Mutations in a nanobody designed against a cyclophilin-like fold protein

The target is a cyclophilin-like fold protein from Bacillaceae.

Target sequence: MNLENQYLILSFGDEKLKASLENNATVREFIQYLPVTFTMNDLFNREKFVEVNDLEVERTISSYGKGDISYWTPGRALVIYYKDDDEPIHGLVKLGEILDGTERLENYPGNIEITIDIE

Starting nanobody (VHH), numbered sequentially along the chain: EVQLVESGGGLVQPGGSLTLSCAASGSISSFLLLAWYRQAPGKKRELVAGIFGSGNTFYMDSVKGRFTISRDNAKNSVYLQMNSLRAEDTAVYYCAAYDDSGSESGYWGQGTLVTVSS

Computed backbone of the complex, before any changes:
């Protein structure tokens, strides 16, 4: 499976953001569900998250950065990080990373509907 | 505003058990996430276990199978049953609650100390 020319498109409010995709089993399964409109919740004034179905996991990491789109295995959650933090979070699988405009998520506190599609 | 107060900490020997309780000053039934964190001396605070509004639970790998999170909405309380305790479980344990209002930090208790020592 070669995902190099494909991107995630995140749409919310009047915003449309493009994200890269990682090349792993979790991504290959995740994209099969797309497009999906998620009602995502704000946690910690740092991330948007939503519970999702179990996804295949090969390996996890403990780091994230602003713009990362990750699957959090302990909670079976899709997470979009829009601020940096030093707190390590175990059990992450990076799915992708927003290329530009991550900070626009700060303008939508609380719940938002985010449509994620593949392009 | 909801206030959270933890209790049940104390000194216990390795292999022992403790039940932590977190009493809320108001309803917990609408929170998206209720969680226990811990902070050991000299370390960053880390998530231990949580329960979503859906009822689904999760645990970090080091406590899975030994700890059980639960809640009782009628009593506005969250519990952490800790079994087979080890020295590395020594920490201050915090209860946290998060709603869908976009609150920047959620609601936190002041913590309860658990010491596991022979």

All structures and binding outcomes described here are computational predictions, and none has been measured.

Candidate 1, F52E+S54T, is expected to bind more weakly than the starting nanobody, which remains the working design. In the binder's CDR2, Phe52 rests against target Phe49, Glu51 and Gly75, and Ser54 hydrogen-bonds to Glu51. The mutant cannot be placed reliably on the target. An acid beside Glu51 is plausibly repelled, but the two mutations cannot be judged separately.

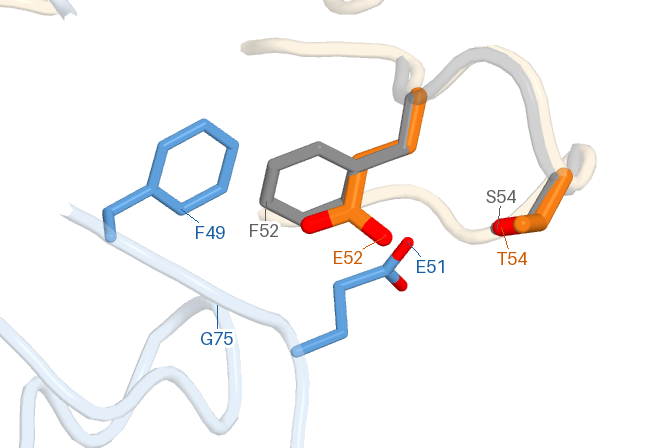
F52E+S54T superposed on the earlier pose, with old side chains in gray, new ones in orange and target Phe49, Glu51 and Gly75 in blue. The close-ups each come from a single predicted structure, whose polar contacts are dashed; the text goes by what most predictions agree on, which may be fewer bonds.

The calculation disfavors candidate 2, F58W+S101Y. Binder Phe58 in CDR2 lies against target Trp72, Pro74 and Gly75, whereas Ser101 in CDR3 has no consistent partner. The new binding geometry is uncertain. Tryptophan may be too bulky for this patch, although the tyrosine could also be responsible.

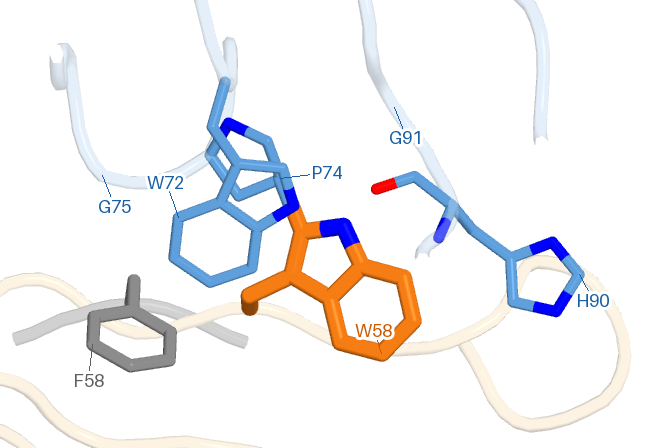
F58W with target Trp72, Pro74, Gly75, His90 and Gly91.

Candidate 3, F52L+S101M, is predicted to diminish binding. No dependable model of the complex emerges. Leucine keeps binder position 52 hydrophobic but lacks the flat ring that meets target Phe49, which may matter; the methionine's share in the result is unknown.

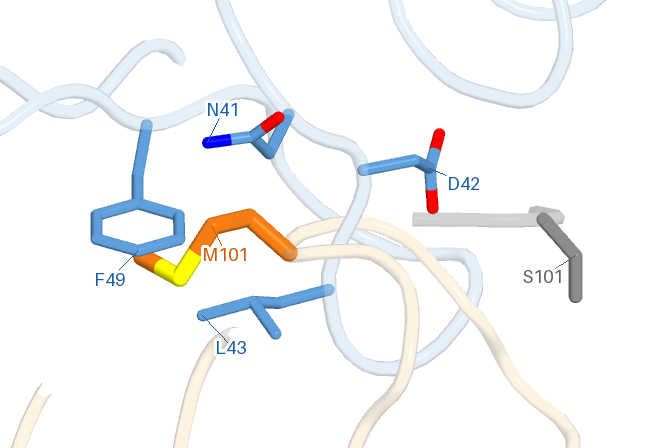
S101M overlaid on the earlier pose, with target Asn41, Asp42, Leu43 and Phe49.

In candidate 4, S54N+G102L is expected to reduce affinity. It replaces both the binder serine that bonds to target Glu51 and a CDR3 glycine that grazes target Asp42. The mutant's placement is unresolved, so a disturbed hydrogen bond and a crowded loop both remain possible causes.

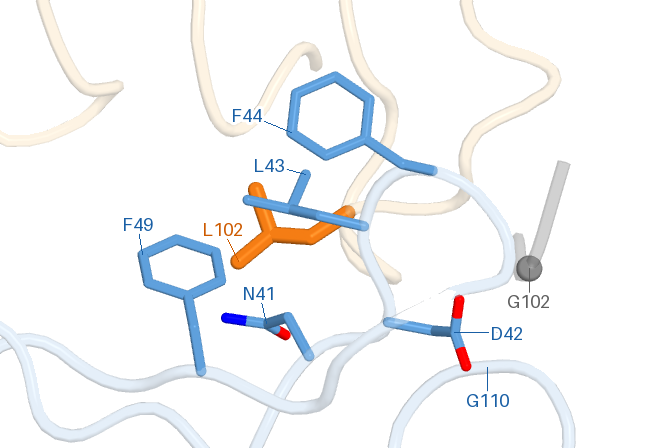
G102L on the earlier pose, with target residues including Asn41, Asp42, Leu43 and Phe44.

Candidate 5, D100N, is predicted to boost binding greatly and becomes the working design. Binder Asp100 in CDR3 touches and hydrogen-bonds to target Asn111. Asn100 keeps that bond, adds one to the backbone of target Asp42 and meets Gly110. Elsewhere, binder Leu33 and Met60 gain contact with target Phe44 and Trp72, respectively, while binder Phe58 leaves Gly75. The amide is nearly the same size as the carboxylate but is neutral and can donate hydrogen bonds, which probably suits this polar site better.

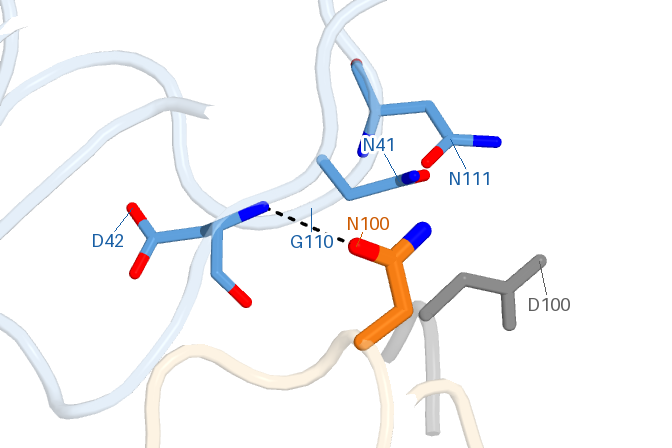
D100N with target Asn41, Asp42, Gly110 and Asn111.

With G102D, candidate 6 is expected to be a weaker binder than the working design. Binder Gly102 brushes target Asp42 and Asn45, whereas the aspartate finds no lasting partner. Binder Leu33 loses target Phe44, although Phe58 regains Gly75. The loop may need glycine's flexibility, or the acid may be unwelcome near Asp42.

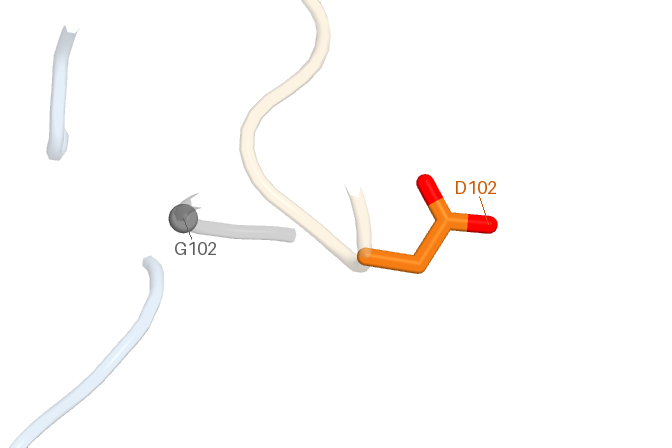
G102D with the old binder superposed on the new pose, and no target residue near enough to draw.

Candidate 7, S54K, is strongly disfavored by the calculation. A lysine might seem a natural partner for target Glu51, yet the complex is not modelled with any certainty. The short hydroxyl of binder Ser54 probably meets the carboxylate at a distance that a long, flexible chain cannot easily match.

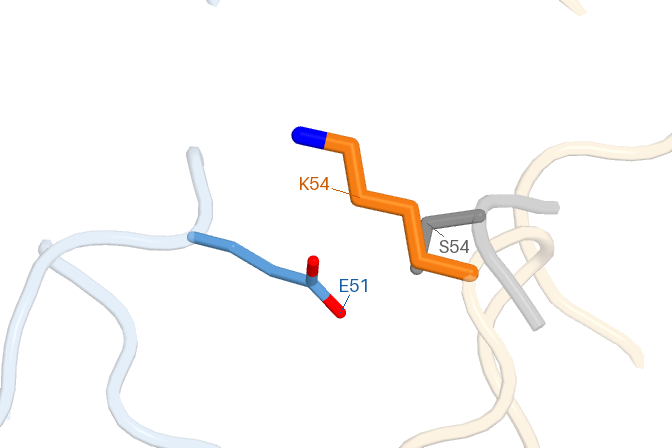
S54K with target Glu51.

F52K, candidate 8, is expected to reduce affinity sharply. The binder gives up the ring that lies on target Phe49, Glu51 and Gly75, and no trustworthy arrangement results. A charge complementary to Glu51 apparently cannot replace that packing.

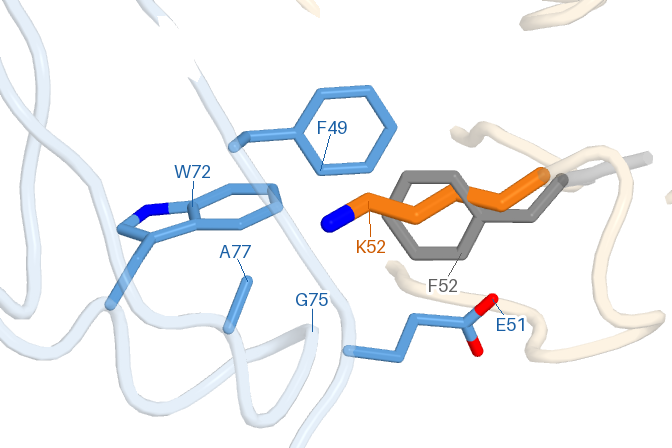
F52K overlaid on the earlier pose, with target Phe49, Glu51, Trp72, Gly75 and Ala77.

Candidate 9 carries G102E and is predicted to diminish binding severely. The binder glycine only skims target Asp42 and Asn45, and the glutamate's contacts cannot be assigned, so contacts do not explain the size of the effect. As with aspartate, lost backbone freedom or charge repulsion may contribute.

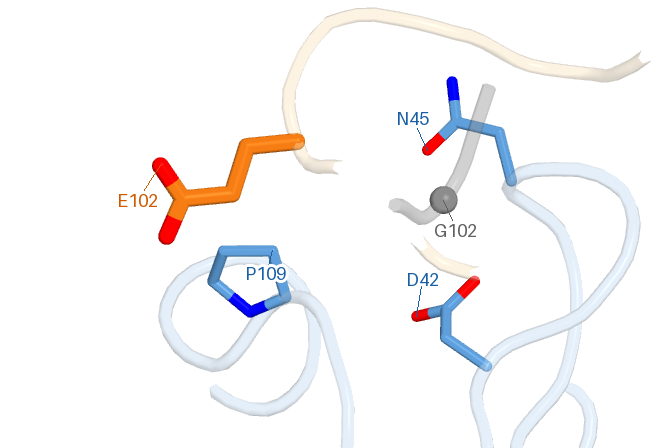
G102E on the earlier pose, with target Asp42, Asn45 and Pro109.

Candidate 10, S54K+N100T, is expected to be a much weaker binder. It removes the binder hydroxyl that bonds to target Glu51 and the amide that bonds to Asp42 and Asn111, leaving the binding mode undetermined. Because S54K alone is already strongly disfavored, little can be concluded about threonine.

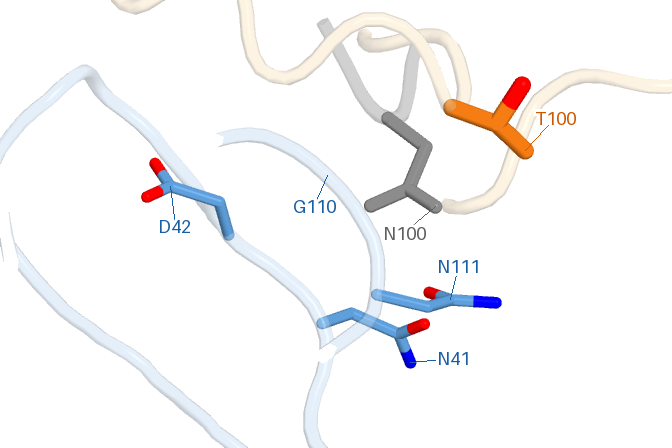
N100T superposed on the earlier pose, with target Asn41, Asp42, Gly110 and Asn111.

Candidate 11, F52H, is heavily disfavored by the calculation. It yields no reliable complex, even though histidine keeps a ring at binder position 52. A smaller, more polar ring presumably covers target Phe49 and Gly75 less well than phenylalanine does.

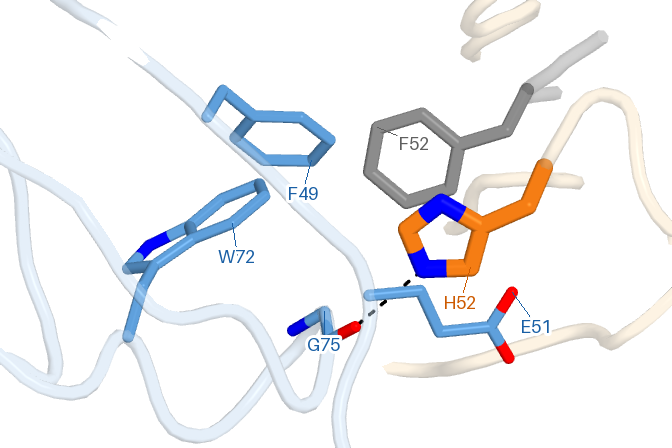
F52H with target Phe49, Glu51, Trp72 and Gly75.

Candidate 12, L32F+E104P, is expected to enhance affinity, and both mutations join D100N in the working design. In CDR1, binder Leu32 contacts target Asn41 and Leu43, and Phe32 extends this to Phe49. In CDR3, Glu104 touches and hydrogen-bonds to target Asn45. Pro104 gives up that bond but sits against Phe44 and Asn45 and forms a main-chain hydrogen bond with the Phe44 backbone. Binder Phe58 recovers target Gly75, while Leu33 loses Phe44. The larger ring and a stiffer loop may both help, but neither mutation is tested alone.

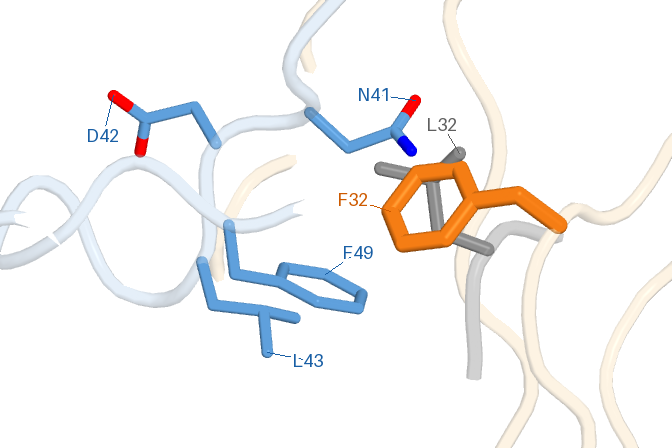
L32F with target Asn41, Asp42, Leu43 and Phe49.

For candidate 13, F58Y+Y98F, a large reduction in affinity is expected. Binder Phe58 covers target Trp72, Pro74 and Gly75, and Tyr98 in CDR3 covers Leu43 and Phe44. One ring gains a hydroxyl and the other loses one; without a credible model of the mutant complex, the cost cannot be traced to either.

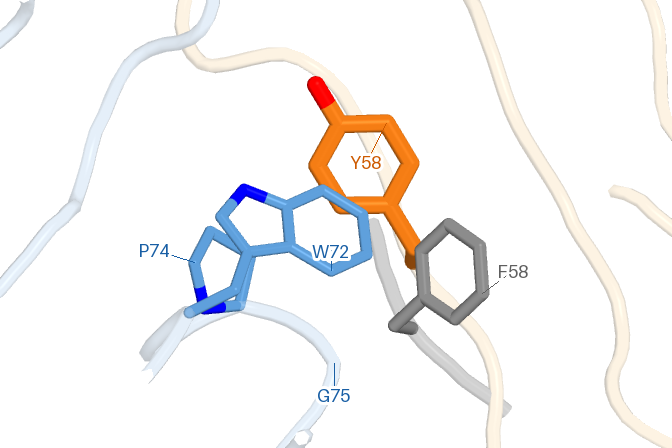
F58Y with target Trp72, Pro74 and Gly75.

Candidate 14, F52Y, is favored by the calculation and is carried forward as the working design. Binder Tyr52 retains the phenylalanine's contacts with target Phe49, Glu51 and Gly75 and adds a hydrogen bond to the Gly75 backbone. The backbone of binder Thr57 also gains a bond to target Arg76. The likely benefit is a polar anchor added with the six-membered ring left intact.

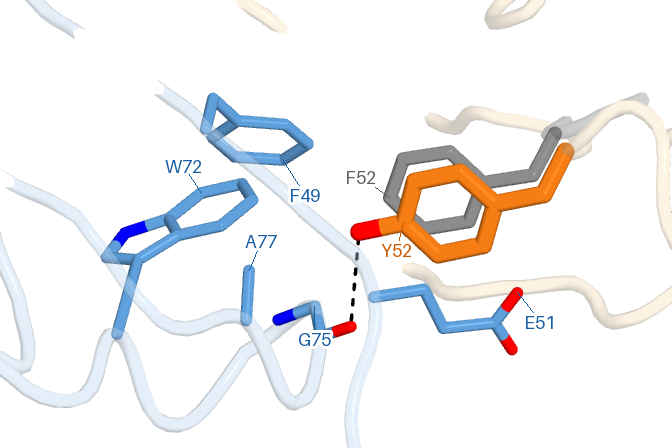
F52Y with target Phe49, Glu51, Trp72, Gly75 and Ala77.

N56Q, in candidate 15, is predicted to diminish binding greatly. Binder Asn56 in CDR2 both touches and hydrogen-bonds to target Glu51, while glutamine keeps the contact without the bond. The extra methylene probably carries the amide out of register with the carboxylate.

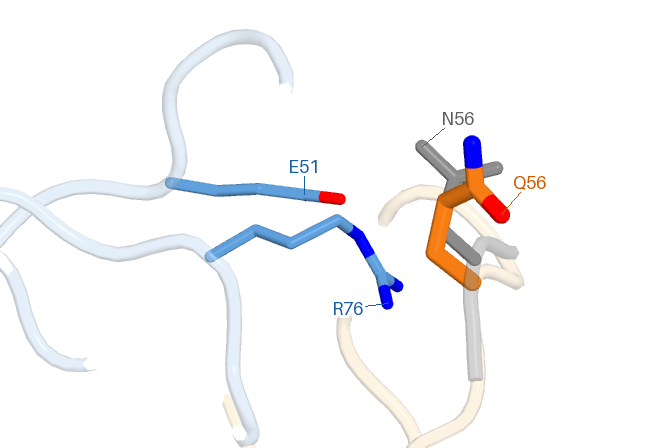
N56Q with target Glu51 and Arg76.

Candidate 16, N56Y, is expected to be a far weaker binder. The tyrosine's contacts are uncertain, but the binder loses the compact amide that bonds to target Glu51, and a bulky ring seems a poor substitute.

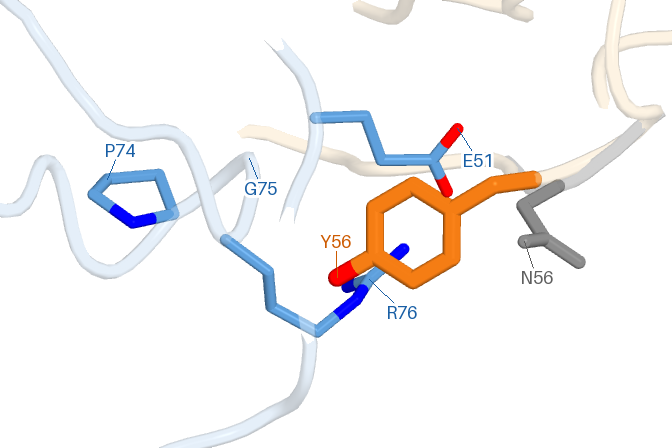
N56Y overlaid on the earlier pose, with target Glu51, Pro74, Gly75 and Arg76.

Candidate 17, Y52T, is strongly disfavored by the calculation. The binder finds no well-defined position on the target. Threonine is probably too short to reproduce either the ring's packing against target Phe49 or the hydrogen bond to Gly75.

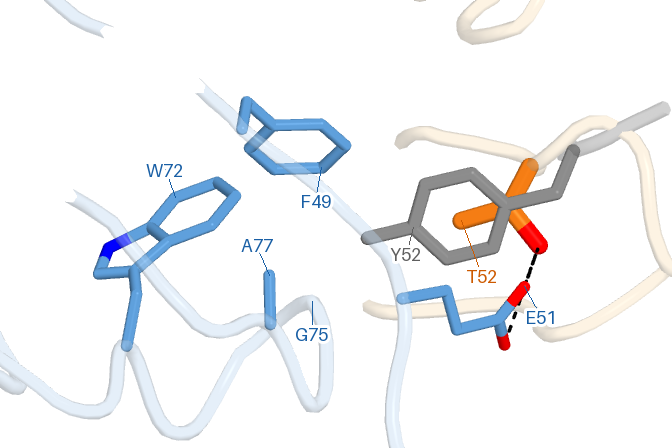
Y52T with target Phe49, Glu51, Trp72, Gly75 and Ala77.

Candidate 18, N56Y+Y98V, is expected to reduce affinity. Binder Tyr56 lies against target Gly75 and Arg76 instead of bonding to Glu51, and the bond from binder Thr57 to Arg76 disappears. Val98 still meets target Leu43 and Phe44, while binder Phe32, Tyr37 and Lys44 pick up contacts with target Phe49, Phe44 and Asp86, respectively. The added packing apparently does not offset the lost hydrogen bonds, although the predicted penalty is smaller than for N56Y alone.

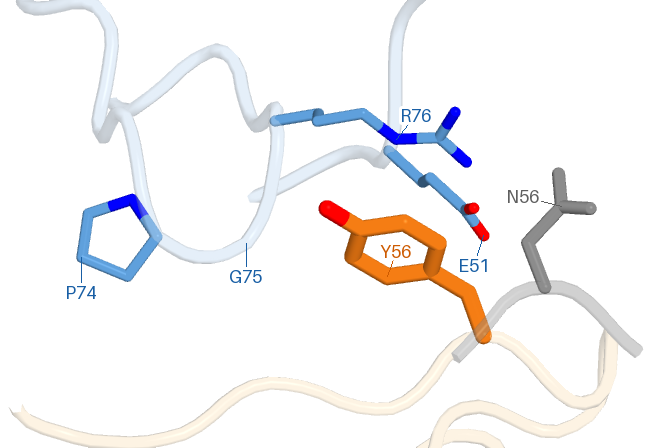
N56Y with target Glu51, Pro74, Gly75 and Arg76.

The best design overall is candidate 14, which carries L32F+F52Y+D100N+E104P. It is expected to be a much stronger binder than the starting nanobody, and its interface is modelled with confidence.

Final sequence: EVQLVESGGGLVQPGGSLTLSCAASGSISSFFLLAWYRQAPGKKRELVAGIYGSGNTFYMDSVKGRFTISRDNAKNSVYLQMNSLRAEDTAVYYCAAYDNSGSPSGYWGQGTLVTVSS

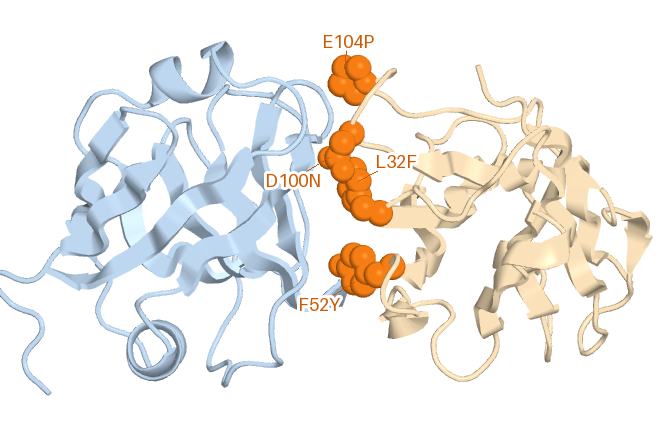
The whole final complex, with the target in pale blue, the binder in pale orange and side chains that differ from the start as orange spheres.

For this target, the predictions favor aromatic packing flanked by short, neutral hydrogen-bonding side chains. In the binder's CDR2, position 52 does best as tyrosine, which covers target Phe49 and bonds to the Gly75 backbone. Binder Ser54 and Asn56 supply compact partners for target Glu51, and the Thr57 backbone engages target Arg76. Binder Phe58, with framework Leu47 and Met60, provides a hydrophobic surface around target Trp72.

Along the target stretch from Asn41 to Asn45, the favored design presents the rings of Phe32 and Tyr98 together with Pro104, although Phe32 and Pro104 are supported only as a pair. The largest predicted gain comes from an amide in place of an acid at binder position 100, which in the final model bonds to target Asn41 and rests against Asn111.

The predictions argue against smaller or charged residues at binder position 52, longer side chains at 54 and 56, and acids in place of Gly102. Lysine near target Glu51 is disfavored at both positions tried, suggesting that fit and hydrogen-bond geometry count for more there than opposite charge.